# Fitting a nanobody to a bacterial helicase domain protein

How does a binder cover a surface where oily side chains lie among charged ones? This site on a bacterial helicase domain protein spans a helix, strands and loops, and a nanobody must bury its hydrophobic parts without stranding charges or backbone groups away from water.

The target: MSTAPVDTQISAARARAIVMEIERGLGFEPTDREFEKLGYDIESRVPGTGRLRFIEVKGRASGADTITVTRNEILHSLNKPEDFILVIVEFTGDNTHRAHYLRQPFQREPDFGVTSVNYDLADLLAQAGEPS

The starting nanobody: EVQLVESGGGLVQPGGSLTLSCAASGSISSINYMAWYRQAPGKKRELVAGINTAGKTYYADSVKGRFTISRDNAKNSVYLQMNSLRAEDTAVYYCAVLLIGYPVYWHWGQGTLVTVSS

Predicted structure:
């Protein structure tokens, strides 16, 4: 199936699990949609309203310079800007982490032929705001 | 600053029961979600149970039906009643609160050891 290093797969799964728990703690009802290739990882339901939060999760070690975002993820964010959320999970130690919630993190569609974009992590984190 | 103080850990035989307690103090006005996690040697820290201010609860599959989380909002305290304990429940149990801000993160207590052994 995957030829990626085990640590990379574990880090991605760990980041998704962390965000699932945070969403539950915030009072939402998250579902992991990662295998459906929808341009986001988690679909989190807002009780009482039926509104959905479409969450893409990126995990990075503290001090990382960039993150890579796929064209599909960018397009989904532009299509549903009020409902799309990018969560960057910063791993600060073996059992410590911080989650940064970003709304409307991308401003324009990538140029023709571009399949992914590298973003400056510090610039994105400066845009973090309220998780709900 | 939030301070978390756990108590109630100890040595118990299989099939026994323990109640863990955790009291939160300090800057607690923003605490909406409290949880218990556990970590066995060589394993990752894992959710055991969580509870929000409205009393909605979440349990790991491995503890459903055996463990009960509850909270006393007036005392800013959370409790874990552990029944039908098994050797696999042996771990350090950590009280945790979700600190909501930018960034969002878990704040952890010091942990209390639970050992289930003959």
């Amino acid at each position: 199936m995957s030829t990626a290093p085990v640590d990379t797969q574990i880090s991605a799964a760990r980041a998704r699990a962390i965000v699932m728990e945070i969403e539950r703690g915030l009072g939402f009802e998250p579902t992991d949609r990662e295998f459906e290739k929808l341009g986001y990882d988690i679909e989190s339901r807002v009780p009482g309203t039926g509104r959905l939060r479409f969450i893409e999760v990126k995990g990075r070690a503290s001090g990382a310079d960039t993150i890579t975002v796929t064209r599909n993820e960018i397009l989904h964010s532009l299509n549903k800007p009020e409902d799309f959320i990018l969560v960057i999970v910063e791993f600060t130690g073996d059992n410590t982490h911080r989650a940064h919630y970003l709304r409307q993190p991308f401003q324009r569609e990538p140029d023709f032929g571009v399949t992914s974009v590298n973003y400056d992590l510090a610039d994105l984190l400066a845009q973090a705001g309220e998780p709900s | 600053e939030v301070q978390l103080v756990e108590s109630g850990g100890g040595l118990v035989q299989p099939g026994g029961s323990l109640t863990l307690s955790c009291a939160a103090s300090g800057s607690i006005s923003s605490i909406n979600y409290m949880a218990w996690y556990r970590q066995a040697p060589g394993k990752k820290r894992e959710l055991v149970a969580g509870i929000n201010t409205a009393g909605k609860t979440y349990y790991a599959d491995s503890v459903k039906g055996r463990f009960t989380i509850s909270r006393d909002n007036a005392k800013n305290s959370v409790y874990l009643q552990m029944n039908s304990l098994r050797a696999e429940d042996t771990a350090v149990y950590y009280c945790a609160v979700l600190l909501i801000g930018y960034p969002v993160y878990w704040h952890w207590g010091q942990g209390t050891l639970v050992t289930v052994s003959s």

All structures here are modelled, and every effect on binding comes from a calculation rather than a measurement. Numbering runs sequentially along each chain, not by an antibody scheme. Each round mutates the baseline, the best nanobody so far.

## Tyrosine 33 to leucine, isoleucine 100 to tyrosine

The binder's Tyr33 rests on target Gly25, and its Ile100 meets target Leu26 and Pro131. What happens when one loses a ring and the other gains one?

The variant is a far poorer predicted binder and is dropped. It has no reliable placement on the target, so contacts cannot explain why.

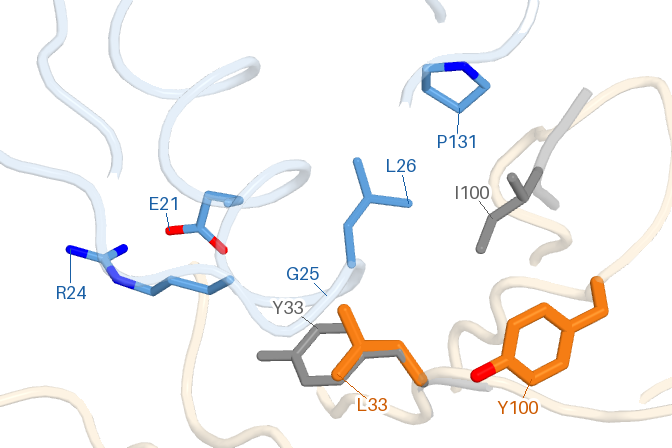
Tyrosine 33 to leucine and isoleucine 100 to tyrosine are overlaid on the earlier pose, old side chains gray and new orange, with target Gly25, Leu26 and Pro131 in blue. Here and below, any dashes link polar atoms that lie close in one sampled model; the text counts only contacts that most of the models share.

## Proline 103 to tyrosine, tryptophan 106 to phenylalanine

In the binder's CDR3 loop, Pro103 lies against target Arg98 and His100, while Trp106 grazes target Glu21 and His97. How do different rings fare?

They are predicted to stabilize the complex, and both enter the baseline. The pose shifts: Tyr103 meets target Thr96 and Arg98, while Phe106 contacts target Glu21 and forms a backbone-to-backbone hydrogen bond with target Asn95. The loop may fit the target strand better, though neither mutation can be credited alone.

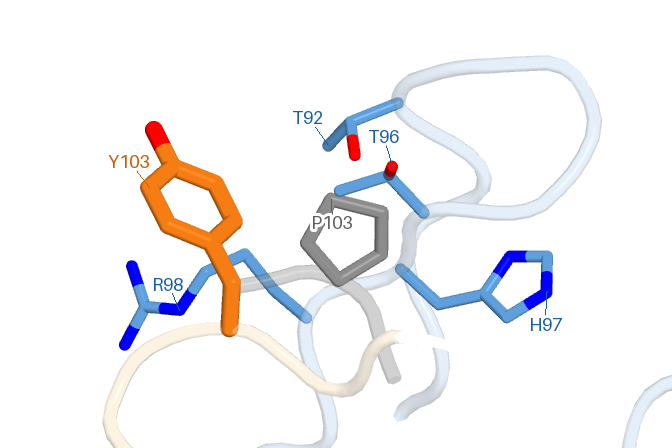
Proline 103 to tyrosine appears beside target Thr96 and Arg98, with the old binder laid onto the new pose.

## Tyrosine 58 to phenylalanine, leucine 98 to histidine

Tyr58, in CDR2, leans on target Arg24 and hydrogen-bonds to the backbone of target Arg24 and Phe28. CDR3's Leu98 touches target Glu21 and Ile22. What if the first becomes less polar and the second more so?

The design is predicted to bind far worse, and the baseline stands. Phe58 keeps only its packing, while His98 hydrogen-bonds to target Glu21 and His97 but leaves Ile22. Those bonds may not repay the loss of hydrophobic contact.

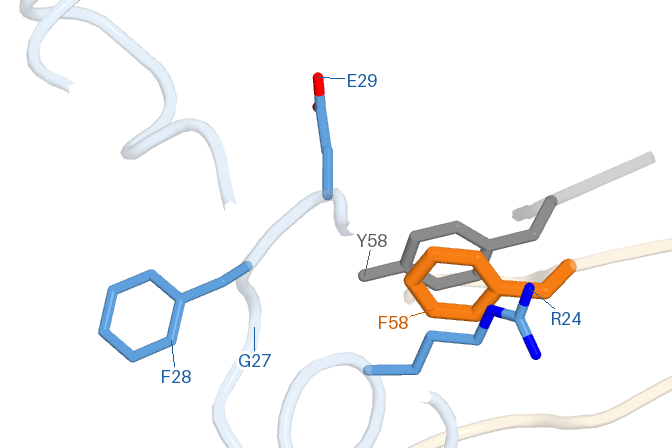
Tyrosine 58 to phenylalanine is shown near target Arg24 and Phe28.

## Tyrosine 33 to asparagine, tyrosine 103 to glutamine

Tyr33 now covers target Glu21, Arg24 and Gly25, hydrogen-bonding to the glutamate, and Tyr103 touches target Thr96 and Arg98. Can amides stand in for these rings?

The pair is predicted to destabilize the complex greatly and is discarded. No dependable pose emerges, though lost aromatic surface is a plausible cause.

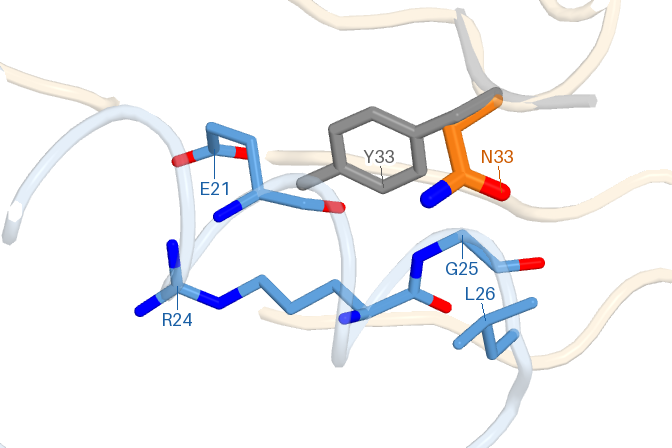
Tyrosine 33 to asparagine is overlaid on the earlier pose beside target Glu21, Arg24 and Gly25.

## Asparagine 32 to phenylalanine, leucine 98 to valine

Asn32, in CDR1, only brushes target Gly25, whereas Leu98 reaches target Glu21 and Ile22. What comes of enlarging one and shortening the other?

The result is a poorer predicted binder and is not kept. Phe32 finds target Gly25 and Leu26, but the binder's Ile100 loses both, and Val98 makes no lasting contact. The ring may merely displace a neighbor, while valine seems too short.

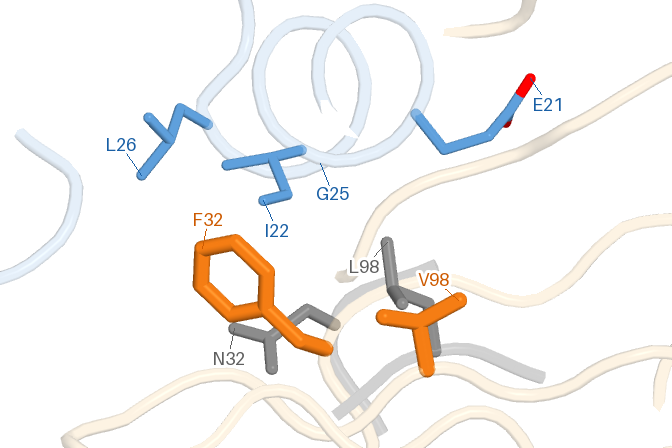
Asparagine 32 to phenylalanine and leucine 98 to valine appear with target Glu21, Ile22, Gly25 and Leu26.

## Threonine 53 to serine, tyrosine 102 to leucine

Thr53 has no consistent partner, while Tyr102 holds target Arg98 through packing and through backbone and side-chain hydrogen bonds. Do smaller residues suit these positions?

The variant is predicted to bind worse, leaving the baseline unchanged. Ser53 stays unengaged, and Leu102 touches the arginine without either hydrogen bond, which probably accounts for the loss.

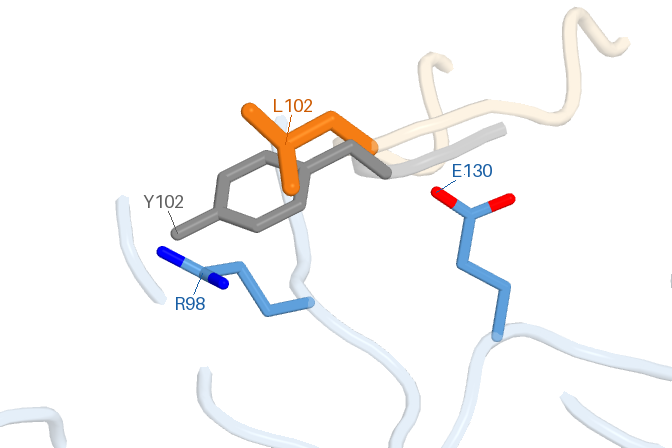
Tyrosine 102 to leucine is drawn with target Arg98 and Glu130.

## Tyrosine 103 to lysine

Tyr103 spans target Thr96 and Arg98. How does a flexible, positive side chain compare?

Lysine is predicted to destabilize the complex, so tyrosine stays. Lys103 retains only target Arg98, and the binder's Ile100, Tyr102 and Phe106 each lose a contact. A ring likely supports the loop better than a positive chain beside arginine.

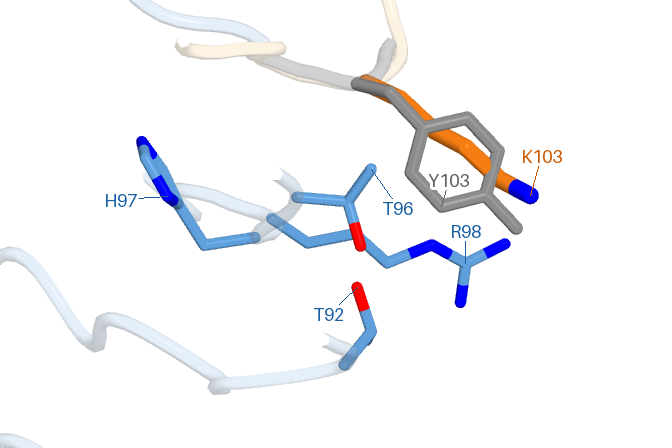
Tyrosine 103 to lysine is shown beside target Thr96 and Arg98.

## Asparagine 52 to leucine, valine 104 to threonine

Asn52 skims target Arg24, Gly25 and Gly27. The binder's Val104 sits on target Ile22 and pairs its backbone with target His97. What does trading their polarities do?

It yields a much poorer predicted binder, which is set aside. The pose is uncertain, but threonine's hydroxyl may be unwelcome against the target's isoleucine; the leucine could also contribute.

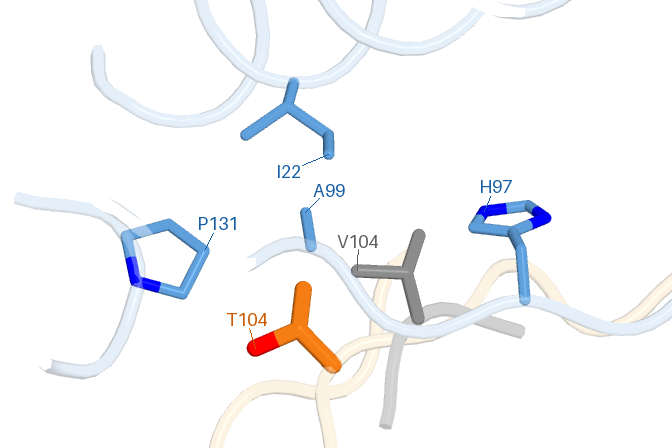
Valine 104 to threonine appears near target Ile22 and His97.

## Isoleucine 31 to leucine

Ile31, in CDR1, makes no sustained contact with the target. Does moving its branch point matter?

The variant is predicted to bind better and becomes the baseline. Leu31 reaches target Leu26, which the binder's Ile100 relinquishes, and Phe106 adds target Ile18 and His97. Leucine's shape apparently suits this hydrophobic end of the helix.

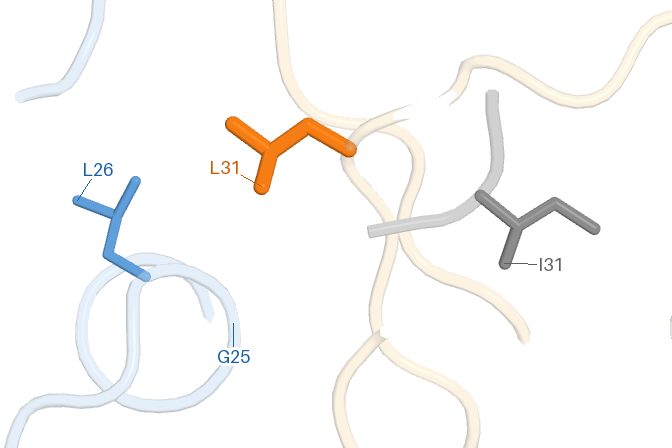
Isoleucine 31 to leucine is shown by target Gly25 and Leu26, with the old binder laid onto the new pose.

## Tyrosine 33 to leucine, tyrosine 58 to glutamate

Tyr33 lies over target Arg24 and Gly25, while Tyr58 touches that arginine and bonds to the backbone of target Arg24 and Phe28. Can a branched chain and an acid replace them?

Together they are predicted to destabilize the complex severely, and neither is kept. Without a trustworthy pose, contacts offer no explanation.

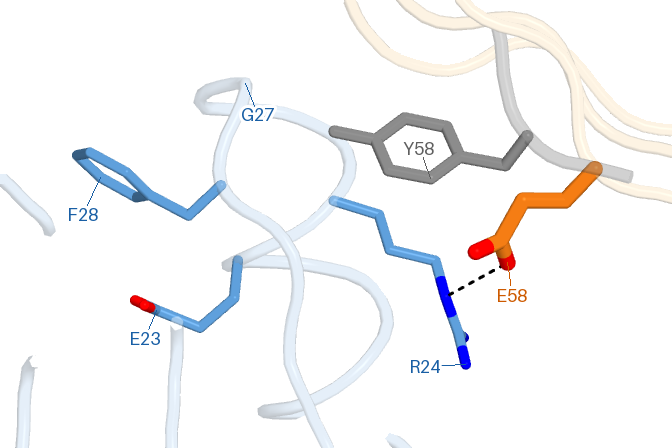
Tyrosine 58 to glutamate is drawn near target Glu23, Arg24 and Phe28.

## Serine 30 to glycine, tyrosine 58 to aspartate

Ser30 has no regular partner, and Tyr58 still engages target Arg24 and Phe28. What follows from a glycine and a short acid?

This design is a better predicted binder, and both mutations carry forward. Gly30 remains unengaged, Asp58 scarcely reaches target Arg24, and the binder's Lys56 gains target Pro47. These contacts hardly explain the gain; attraction to the arginine or added backbone freedom might contribute.

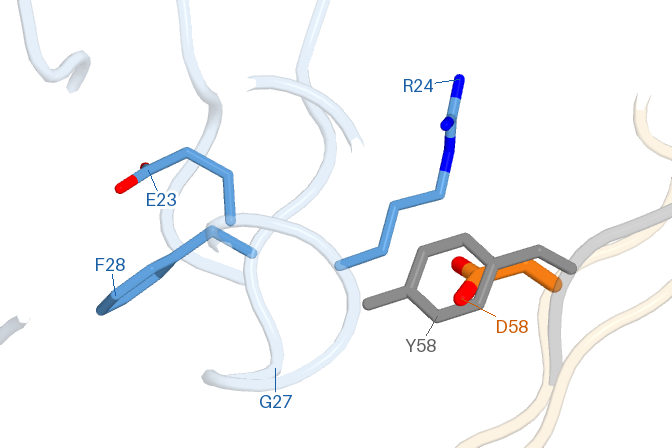
Tyrosine 58 to aspartate is drawn near target Glu23, Arg24 and Phe28.

## Isoleucine 100 to tyrosine, tyrosine 103 to leucine

Ile100 now nestles among target Ile22, Gly25 and Pro131, and Tyr103 rests on target Thr96 and Arg98. What if the ring moves from one position to the other?

The variant is predicted to bind far worse and is dropped. Its placement is unresolved, but crowding at position 100, loss of the ring at 103, or both could be responsible.

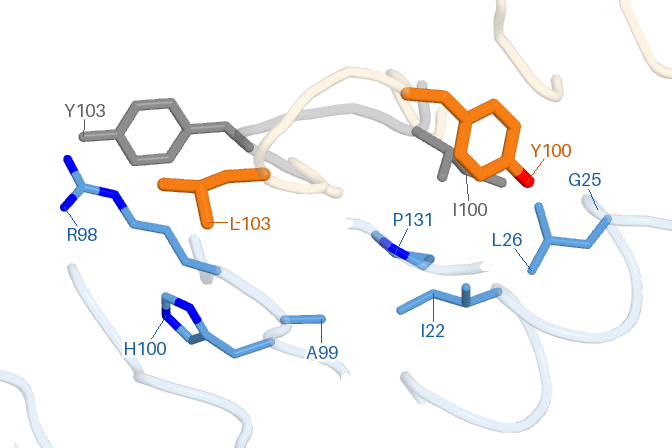
Isoleucine 100 to tyrosine and tyrosine 103 to leucine appear with target Ile22, Arg98 and Pro131.

## Tyrosine 102 to aspartate

Tyr102 lies against target Arg98 and hydrogen-bonds to it through the backbone. How does an opposite charge fare as the arginine's partner?

Aspartate is predicted to destabilize the complex sharply, so tyrosine remains. Asp102 forms the salt bridge but sits near the negative target Glu130, and the binder's Phe106 loses its packing against target Asn95. Repulsion and lost ring surface probably outweigh the ion pair.

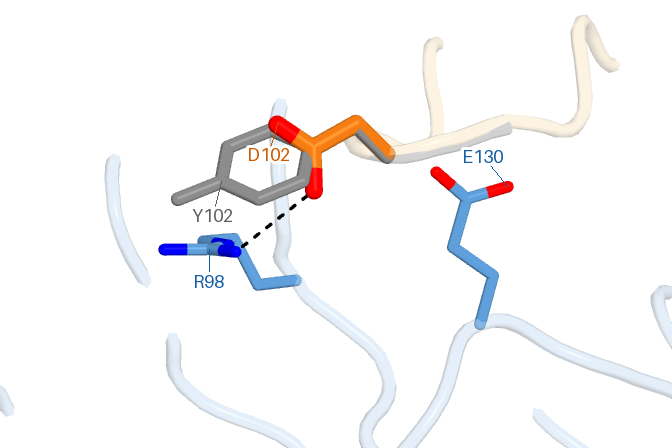
Tyrosine 102 to aspartate is shown with target Arg98 and Glu130.

## Leucine 98 to glycine, tyrosine 105 to phenylalanine

Leu98 contacts target Glu21 and Ile22, while the binder's Tyr105 contacts target Thr96. What is the effect of removing a side chain and a hydroxyl?

The outcome is a far poorer predicted binder, and the baseline holds. No convincing pose is found. Losing leucine's bulk seems the likelier cause, though neither mutation is tested alone.

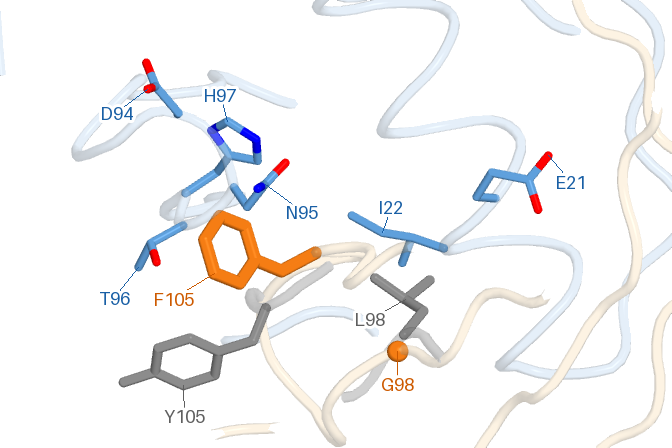
Leucine 98 to glycine and tyrosine 105 to phenylalanine are overlaid on the earlier pose near target Glu21, Ile22 and Thr96.

## Tyrosine 33 to leucine

Tyr33 covers target Arg24 and Gly25. What does leucine do here on its own?

The design is predicted to bind much worse and is discarded. Leu33 touches target Glu21, Arg24 and Gly25, and the binder's Asp58 gains a salt bridge with that arginine, so the contacts leave the loss unexplained. Perhaps a flat ring covers the backbone exposed at glycine more closely.

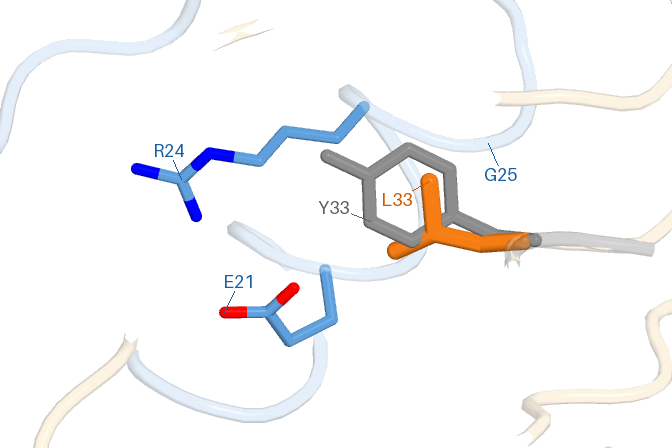
Tyrosine 33 to leucine appears beside target Glu21, Arg24 and Gly25.

## Isoleucine 100 to arginine

Ile100 occupies the space between target Ile22, Gly25 and Pro131. Does a long, charged side chain suit it?

Arginine is predicted to destabilize the complex greatly and is not adopted. The model settles on no clear pose; this nonpolar niche plausibly prefers a compact hydrophobic residue.

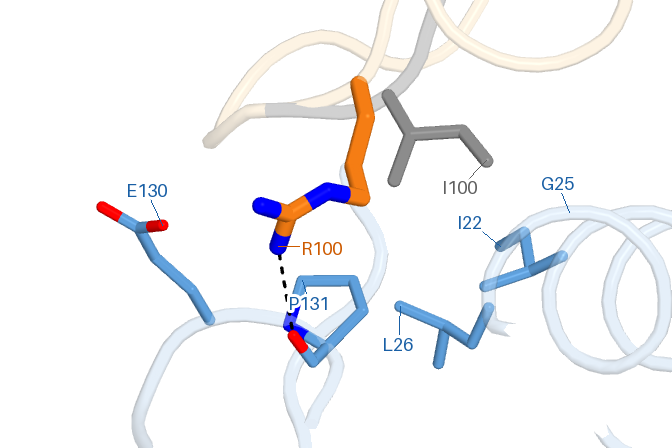
Isoleucine 100 to arginine is shown among target Ile22, Gly25 and Pro131.

## What does this target want from a binder?

The best design combines serine 30 to glycine, isoleucine 31 to leucine, tyrosine 58 to aspartate, proline 103 to tyrosine and tryptophan 106 to phenylalanine. It is a far better predicted binder than the start, with a confidently modelled interface.

Its sequence: EVQLVESGGGLVQPGGSLTLSCAASGSISGLNYMAWYRQAPGKKRELVAGINTAGKTDYADSVKGRFTISRDNAKNSVYLQMNSLRAEDTAVYYCAVLLIGYYVYFHWGQGTLVTVSS

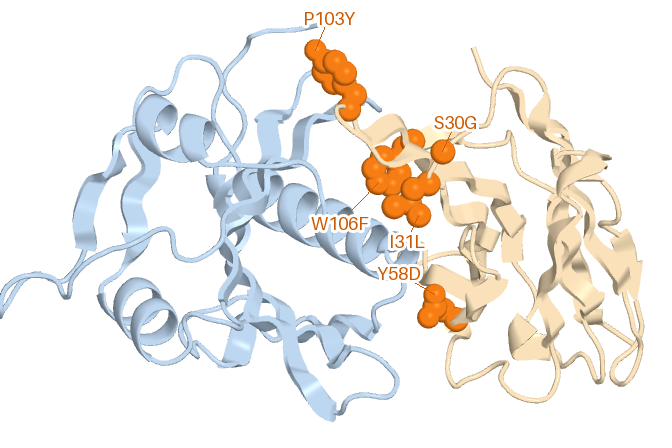
The final complex shows the target in pale blue and the binder in pale orange, with mutated side chains as orange spheres.

Along the target helix, the predictions favor tyrosine at binder position 33 and aliphatic side chains around target Ile22 and Leu26: leucine at 31, isoleucine at 100 and, judging only from paired mutations, leucine at 98 and valine at 104. The binder's Tyr37 and Lys56, never varied, supply polar partners for target Glu21 and Glu29.

Along the target strand, they favor tyrosines at binder positions 102 and 103 beside target Arg98, in a loop whose Val104 and Phe106 pair backbones with target His97 and Asn95.

They disfavor shrinking positions 33 or 98, putting bulk or charge at 100, and exchanging the rings at 102 or 103 for charged side chains, even when a salt bridge results.